# Mutating a minibinder on the surface of an ACB domain

The binder in this study covered a mostly helical surface of an ACB domain-containing protein from leotiomyceta. Leucines and a tyrosine gave that surface a nonpolar middle, lysines lined its edges, and a loop bearing phenylalanine and aspartate lay to one side. All structures and binding effects described here were predicted by computation, and none was measured.

Target sequence: MVAQSAEFTKATEESKKLKSKPNNDQLLKLYALYKIGTGEDFSKATAPGMFDMTGKAKYNAWKAEVEKGTKPEDAQKEYVKFVEELKSSLGFNA

Starting binder, 83 residues: PNQSAVLERVKNLLEELEELLEEGDEENDEIIEEILRELFELLLYLSVFLEGEEEENIEAYEEYDKLYEKFMEKQYKRKYKNQ

Modelled complex:
Amino acid sequence: MVAQSAEFTKATEESKKLKSKPNNDQLLKLYALYKIGTGEDFSKATAPGMFDMTGKAKYNAWKAEVEKGTKPEDAQKEYVKFVEELKSSLGFNA
Amino acid sequence: PNQSAVLERVKNLLEELEELLEEGDEENDEIIEEILRELFELLLYLSVFLEGEEEENIEAYEEYDKLYEKFMEKQYKRKYKNQ
């Protein structure tokens, strides 16, 4: 079990308040960092079905971040940083 | 964006996609591909942020998957019919 920092928790709430919709790469980055940041175990992930296209994208993004060796604490910090960048580029509804 | 607005857009696009696939015209392939790309973006957004309303989302994902498969099967058949 991985403790979530206050900054990470705040960032997960703020990511839902962006004025513009993130593009696919941005969404997948948020997803992968969130899965690792919350301590989800990729070795127990269920592979998506053949035609589950969004599930494939999510699975592959999570897998790639795991293969980089990203640790939960670092994923939380990267998530916070990335949400601040998205607030600047996409706008934010405080 | 509002989840209800996103899901309504998804349902409208799925309906349009199904109509275009029933027509079967190759002229529609570019429009179909555009619709499939928009649907993917919207459904990915729903799946990343909006997990709490899974029933309606699940139906939309399943319909998208079915219609995507239908389009891919048509493209495959056209490719091998011309061989």

At the outset, the binder's second helix laid F40, L44, Y45, V48 and F49 against the target, and all but F40 touched target L27. Its third helix met target F51 and M53 through Y64, D65, Y68 and E69. In each round, a script mutated the parent sequence, meaning the best design so far, and the variant was compared with that parent.

## Round 1: F40Y, L44F, S47T and F49L

The predicted effect of F40Y, L44F, S47T and F49L together was strongly negative. In the parent, binder L44 lay among target N24, L27, L28, T54 and K58, with binder F40 and F49 packing on either side. The variant could not be placed reliably on the target, and no single mutation could be blamed.

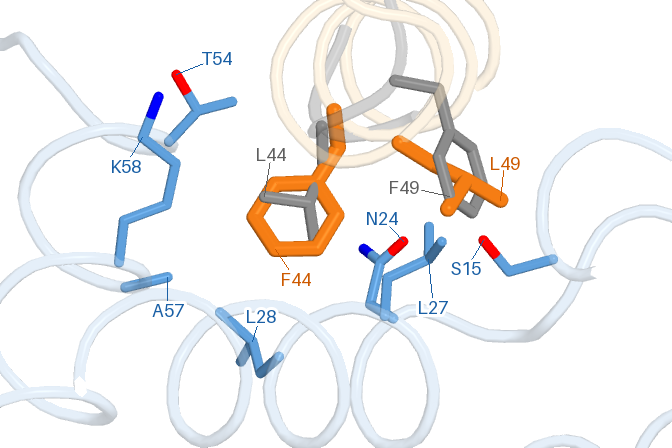
L44F and F49L near target S15, L27, L28 and T54, with old side chains in gray, new ones in orange and target residues in blue. Dashes in these pictures mark polar contacts in a single prediction; the text goes by what most predictions agree on, which may be fewer bonds.

## Round 2: P1R, L43I, L44E and F49V

Combining P1R, L43I, L44E and F49V was heavily disfavored by the calculation. No dependable complex emerged, so the new contacts were unknown. Chemistry suggested two liabilities, neither isolated here: binder E44 brought a charge to a site beside target L27 and L28, and binder R1 replaced a proline that had rested on the positively charged target K21.

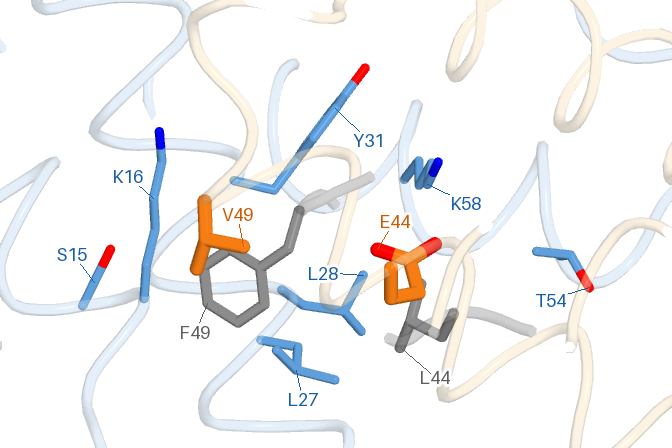
L44E and F49V with target K16, L27, L28 and K58.

## Round 3: Y64F

Y64F left predicted binding essentially unchanged. The binder's tyrosine had packed against target M53, whereas phenylalanine, lacking the hydroxyl, only grazed it. That contact apparently contributed little, and the parent was kept.

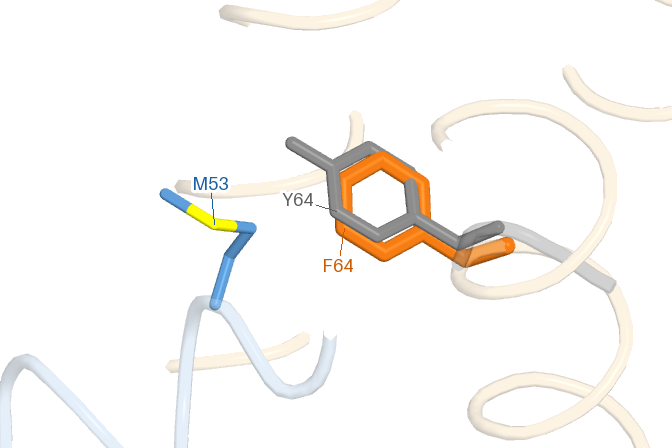
Y64F beside target M53.

## Round 4: L44F, V48I, Y64I and D65E

With L44F, V48I, Y64I and D65E, predicted binding was far weaker. Binder L44 and V48 had shared target L27, and enlarging both may have crowded it. The calculation settled on no trustworthy arrangement, however, so the two third-helix mutations could not be cleared.

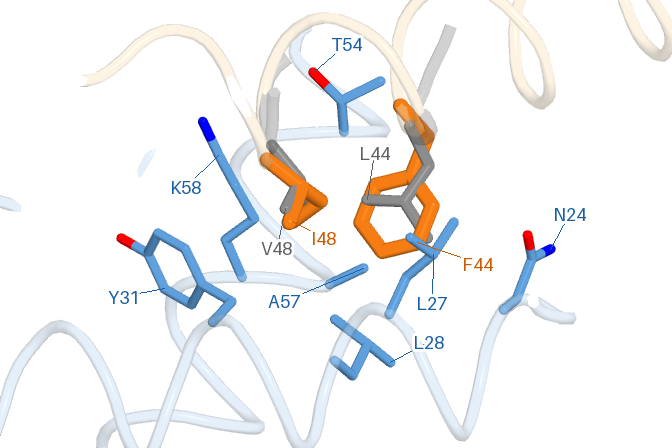
L44F and V48I near target L27, L28 and Y31.

## Round 5: E41L, Y45I, S47N and Y64W

The set E41L, Y45I, S47N and Y64W was expected to hurt badly. Binder Y45 had spread its ring over target K21, P22 and L27, a span that isoleucine might struggle to cover. With the variant's position uncertain and other residues also changed, this remained conjecture.

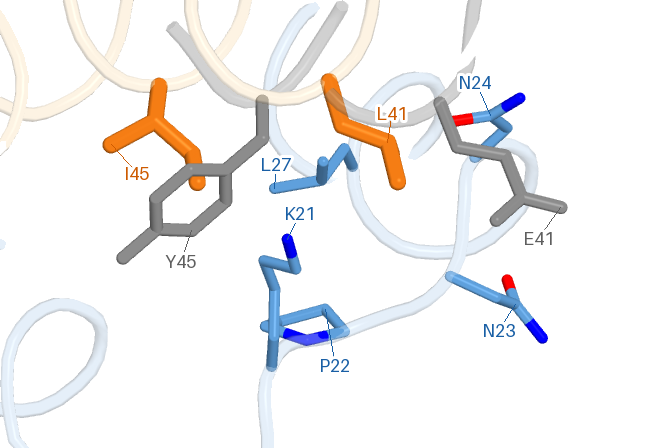
Y45I and E41L with target K21, P22, N24 and L27.

## Round 6: F40L, L44Y, Y45T and E69L

F40L, L44Y, Y45T and E69L jointly had a large negative predicted effect. They stripped the binder of rings that had covered target M53 and P22, while putting a bulky ring where leucine had met target L27 and L28. The resulting complex was too uncertain to show which change mattered.

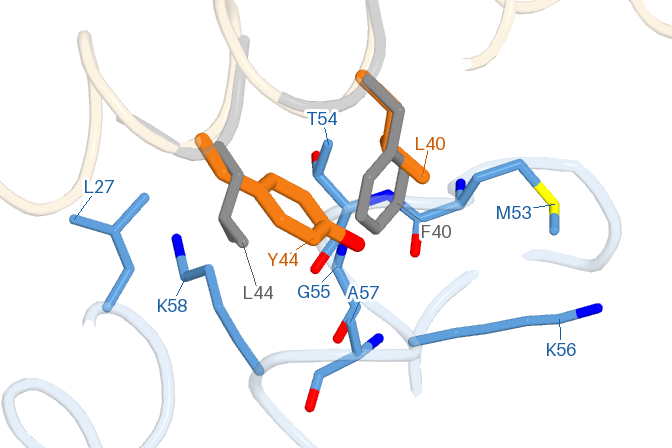
L44Y and F40L near target L27, M53, T54 and K58, with the variant laid onto the parent's pose.

## Round 7: L44M

L44M alone made predicted binding much weaker. The binder's methionine still reached target L27, L28 and T54, but lost leucine's contacts with target N24 and K58. Since both side chains are nonpolar and similar in size, the site seemed to recognize shape, preferring a compact fork to a flexible, unbranched chain.

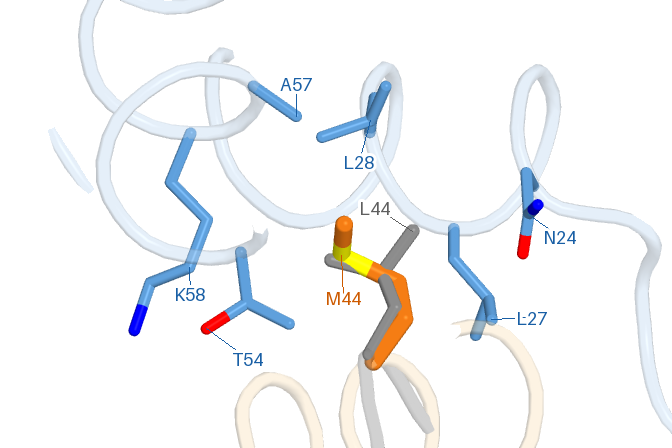
L44M among target N24, L27, L28, T54 and K58.

## Round 8: Y68L

The calculation was indifferent to Y68L. Binder Y68 had touched target F51 and M53, and leucine retained only M53. Binder M72 meanwhile took up contact with target F51, perhaps making up the difference. The starting design remained the parent.

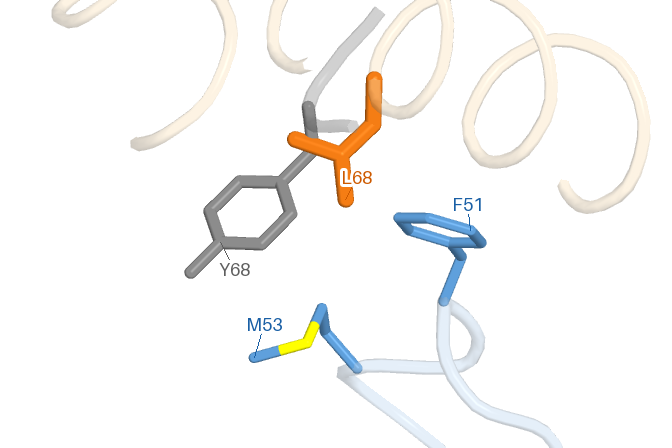
Y68L next to target F51 and M53.

## Round 9: F49I

The predicted effect of F49I was positive. Isoleucine kept the binder's contacts with target S15, K16 and L27 and gave up target L30, while binder E51 formed a salt bridge with target K16. A smaller nonpolar side chain may have let this end of the helix settle more comfortably. F49I was carried forward.

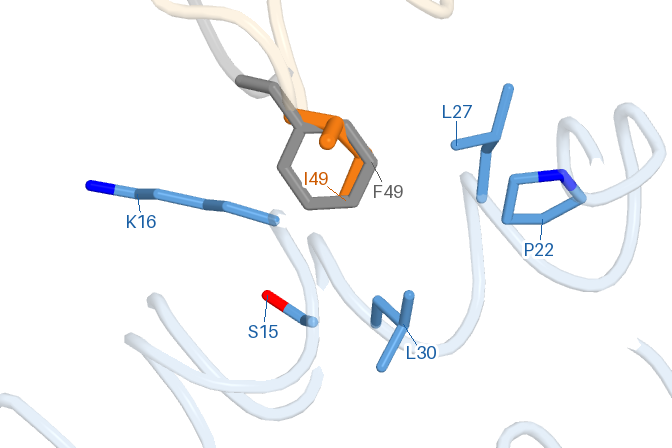
F49I with target S15, K16, L27 and L30.

## Round 10: L44M

Repeated on the new parent, L44M was again disfavored by the calculation, though less severely. This time the binder's methionine held on to target K58, which also formed a hydrogen bond with binder S47. Contact with target N24 was lost as before, consistent with leucine being the closer fit.

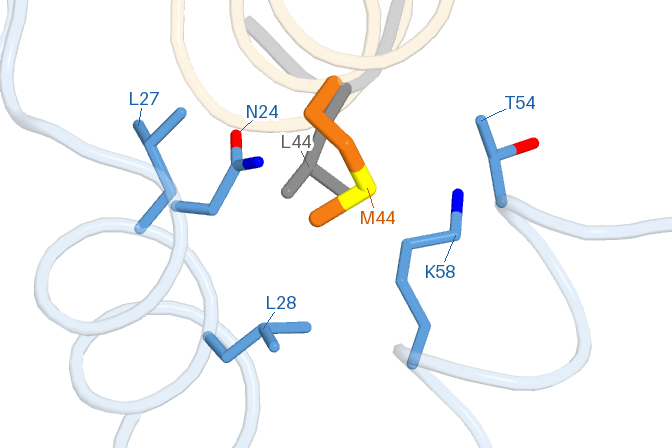
L44M beside target N24, L27, L28 and K58.

## Round 11: I49D

Predicted binding was weaker with I49D. Aspartate left target L27 and merely brushed target S15 and K16, all of which the binder's isoleucine had packed against. It formed no salt bridge with that lysine, suggesting that nonpolar contact was worth more here than an opposite charge.

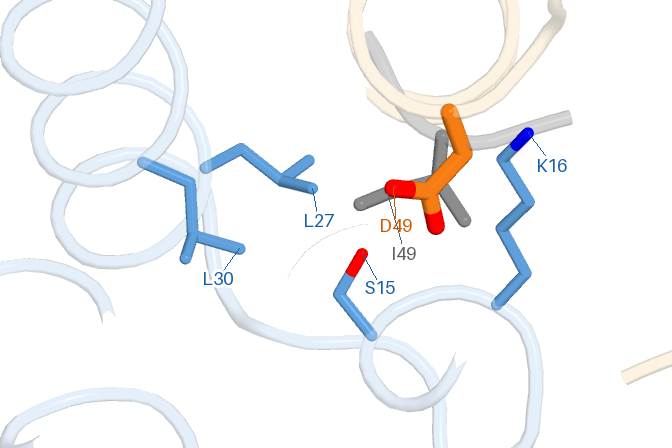
I49D near target S15, K16 and L27.

## Round 12: D65Q

D65Q was expected to help. Binder D65 had touched target F51 but placed its negative charge close to target D52. Neutral glutamine packed against both, plausibly relieving the repulsion, and binder S47 gained a hydrogen bond to target K58. The parent sequence now carried F49I and D65Q.

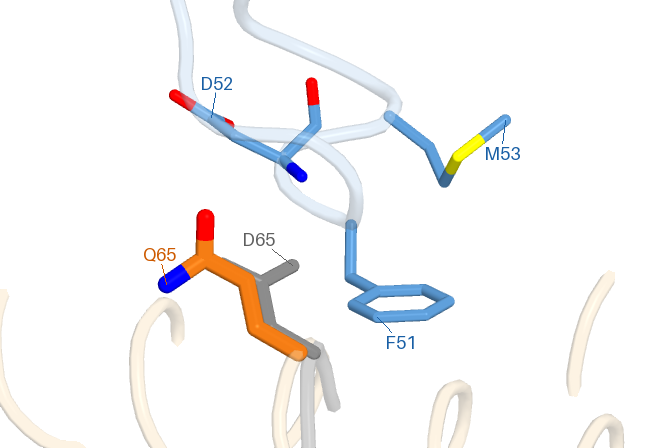
D65Q alongside target F51, D52 and M53.

## Round 13: L44F

On its own, L44F was strongly disfavored by the calculation. The ring touched the same target residues as leucine, but the interface shifted around it. Binder I49 lost target S15 and L27, and binder E51 traded its salt bridge with target K16 for packing on target Y34. Binder P1 gained contact with target S20 and K21, to no net benefit. The larger side chain probably pushed the helix out of its preferred position.

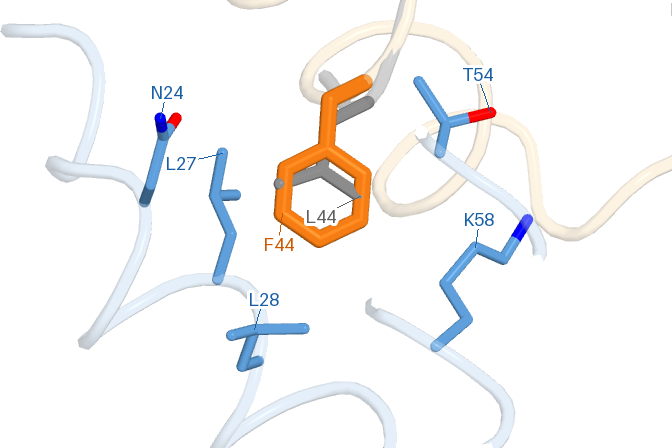
L44F among target N24, L27, L28, T54 and K58.

## Round 14: E30P, E41S, K74I and K81R

Predicted binding grew stronger with E30P, E41S, K74I and K81R. Binder E41 had scarcely reached the target, whereas the short serine hydrogen-bonded to target K21 and N24. Binder P1 and L42 also gained packing on target K21, although binder F40 lost target A57 and binder I49 lost target S15 and L27.

The other mutated positions made no steady target contact before or after. E41S was therefore the most visible explanation, but it was never tested alone. All four mutations entered the parent sequence.

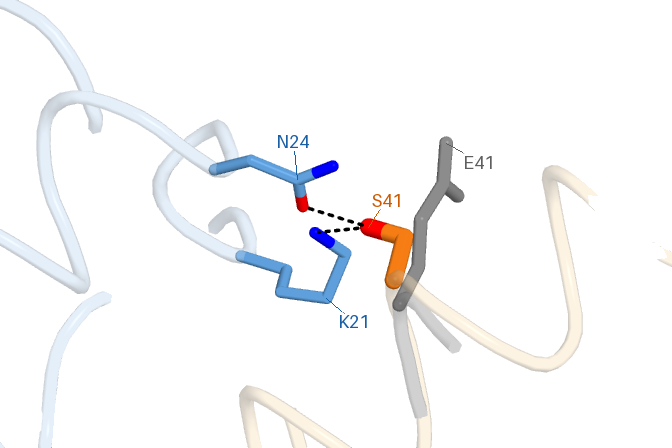
E41S with target K21 and N24.

## Round 15: Y76E

Y76E had a neutral predicted effect. Binder Y76, which by now lay against target F51, was replaced by a glutamate that kept the contact. An aromatic partner seemed unnecessary there, and the parent stood.

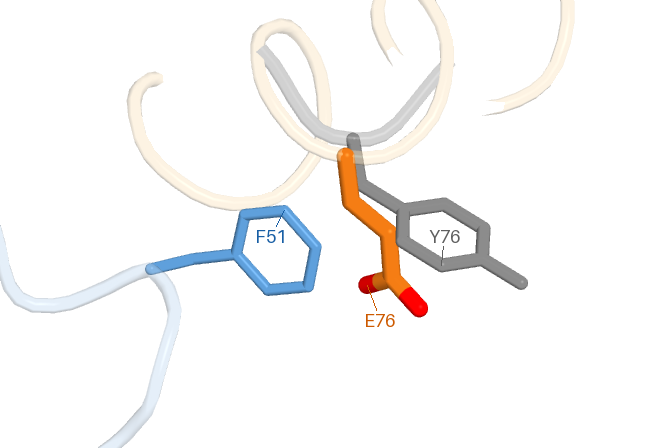
Y76E beside target F51.

## Round 16: F40Y

F40Y was expected neither to help nor to hurt. Either ring on the binder packed against target N24, M53 and T54, and the added hydroxyl showed no new hydrogen bond. The parent kept phenylalanine.

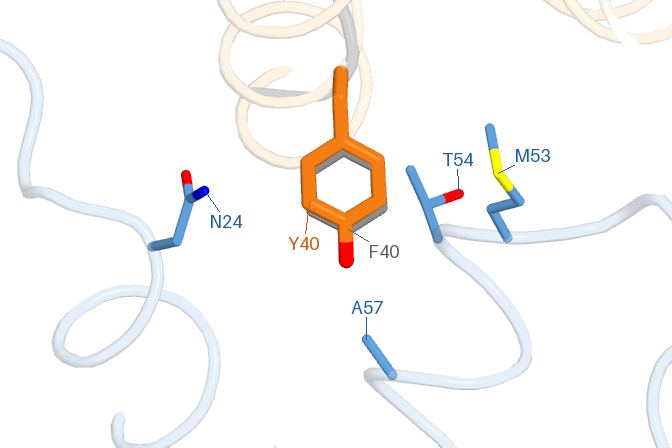
F40Y near target N24, M53, T54 and A57.

## Round 17: S47R

S47R sharply weakened predicted binding. The binder's serine had hydrogen-bonded to target K58. Arginine instead lay on target Y31, bringing its positive charge near target K35 and K58, and binder L44 lost target T54 while binder P1 lost target S20 and K21. Repulsion and bulk probably outweighed new backbone hydrogen bonds involving target K16 and G55.

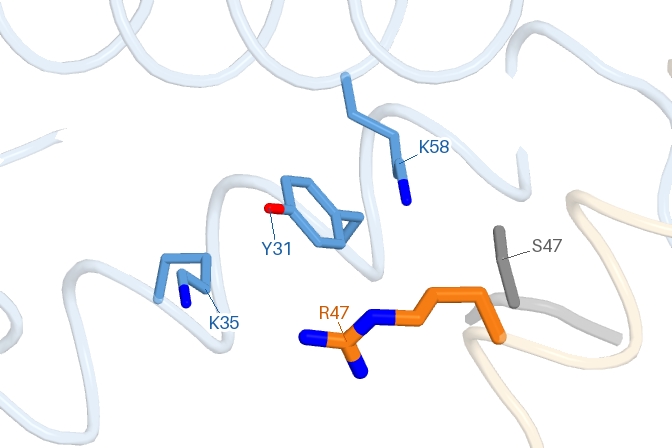
S47R with target Y31, K35 and K58.

## Round 18: Y76R

Predicted binding was about the same with Y76R. The binder's arginine packed on target F51, as tyrosine and glutamate had done. Tolerance of either charge suggested a contact at the exposed rim of the interface. The mutation was not retained.

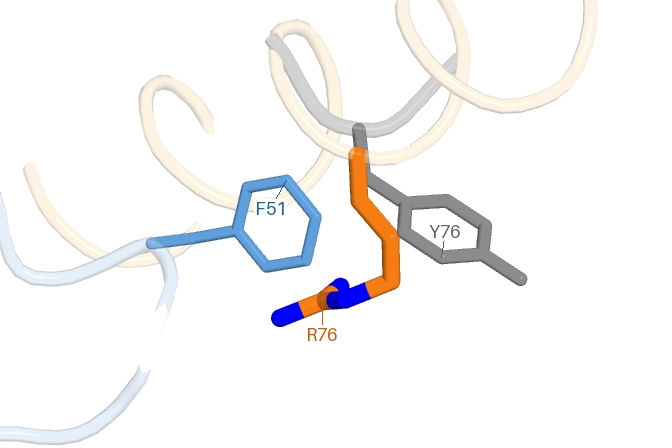
Y76R beside target F51.

## The final design

The best design came from round 14 and carried E30P, E41S, F49I, D65Q, K74I and K81R. Its predicted binding was far stronger than that of the starting binder, and its interface was modelled with confidence.

Final binder: PNQSAVLERVKNLLEELEELLEEGDEENDPIIEEILRELFSLLLYLSVILEGEEEENIEAYEEYQKLYEKFMEIQYKRKYRNQ

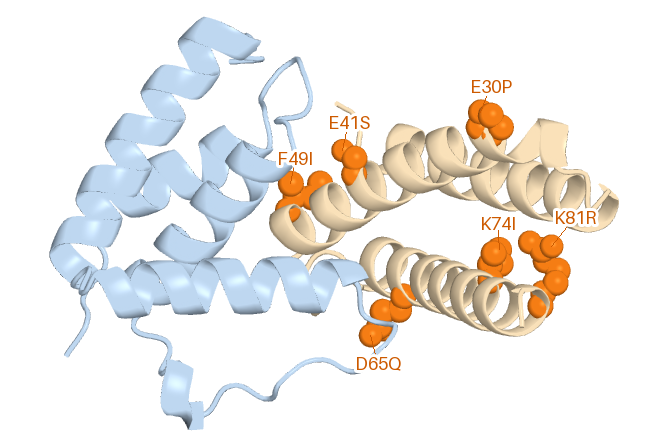
The whole final complex, with the target in pale blue, the binder in pale orange and side chains that differ from the start as orange spheres.

## What the target wants from a binder

The predictions favored a closely fitted nonpolar core on the binder's second helix. Position 44 called for leucine against target L27, L28 and T54, since methionine and phenylalanine each hurt alone. Either phenylalanine or tyrosine served at binder position 40. Binder Y45 and V48 completed the cover over target L27, though neither was varied singly. At binder position 49, isoleucine was preferred to phenylalanine and aspartate, even though its own packing had faded in the final model.

Around this core, the calculation favored small polar residues and compatible charges. Binder S47 hydrogen-bonded to target K58, and binder S41, introduced as part of a group, did so to target K21 and N24. In the final model, binder E51 and E53 formed salt bridges with target K35 and K16, respectively. Glutamine was preferred to aspartate at binder position 65, which had begun near target D52.

The third helix ended up covering target F51 through T54 with Y68, M72, Q75, Y76 and K79. Binder position 76 tolerated either charge, and positions 64 and 68 each tolerated a substitution in the starting design. The predictions argued chiefly against reshaping binder L44, putting aspartate at binder position 49, and bringing like charges together, whether an acid beside target D52 or an arginine beside target K35 and K58.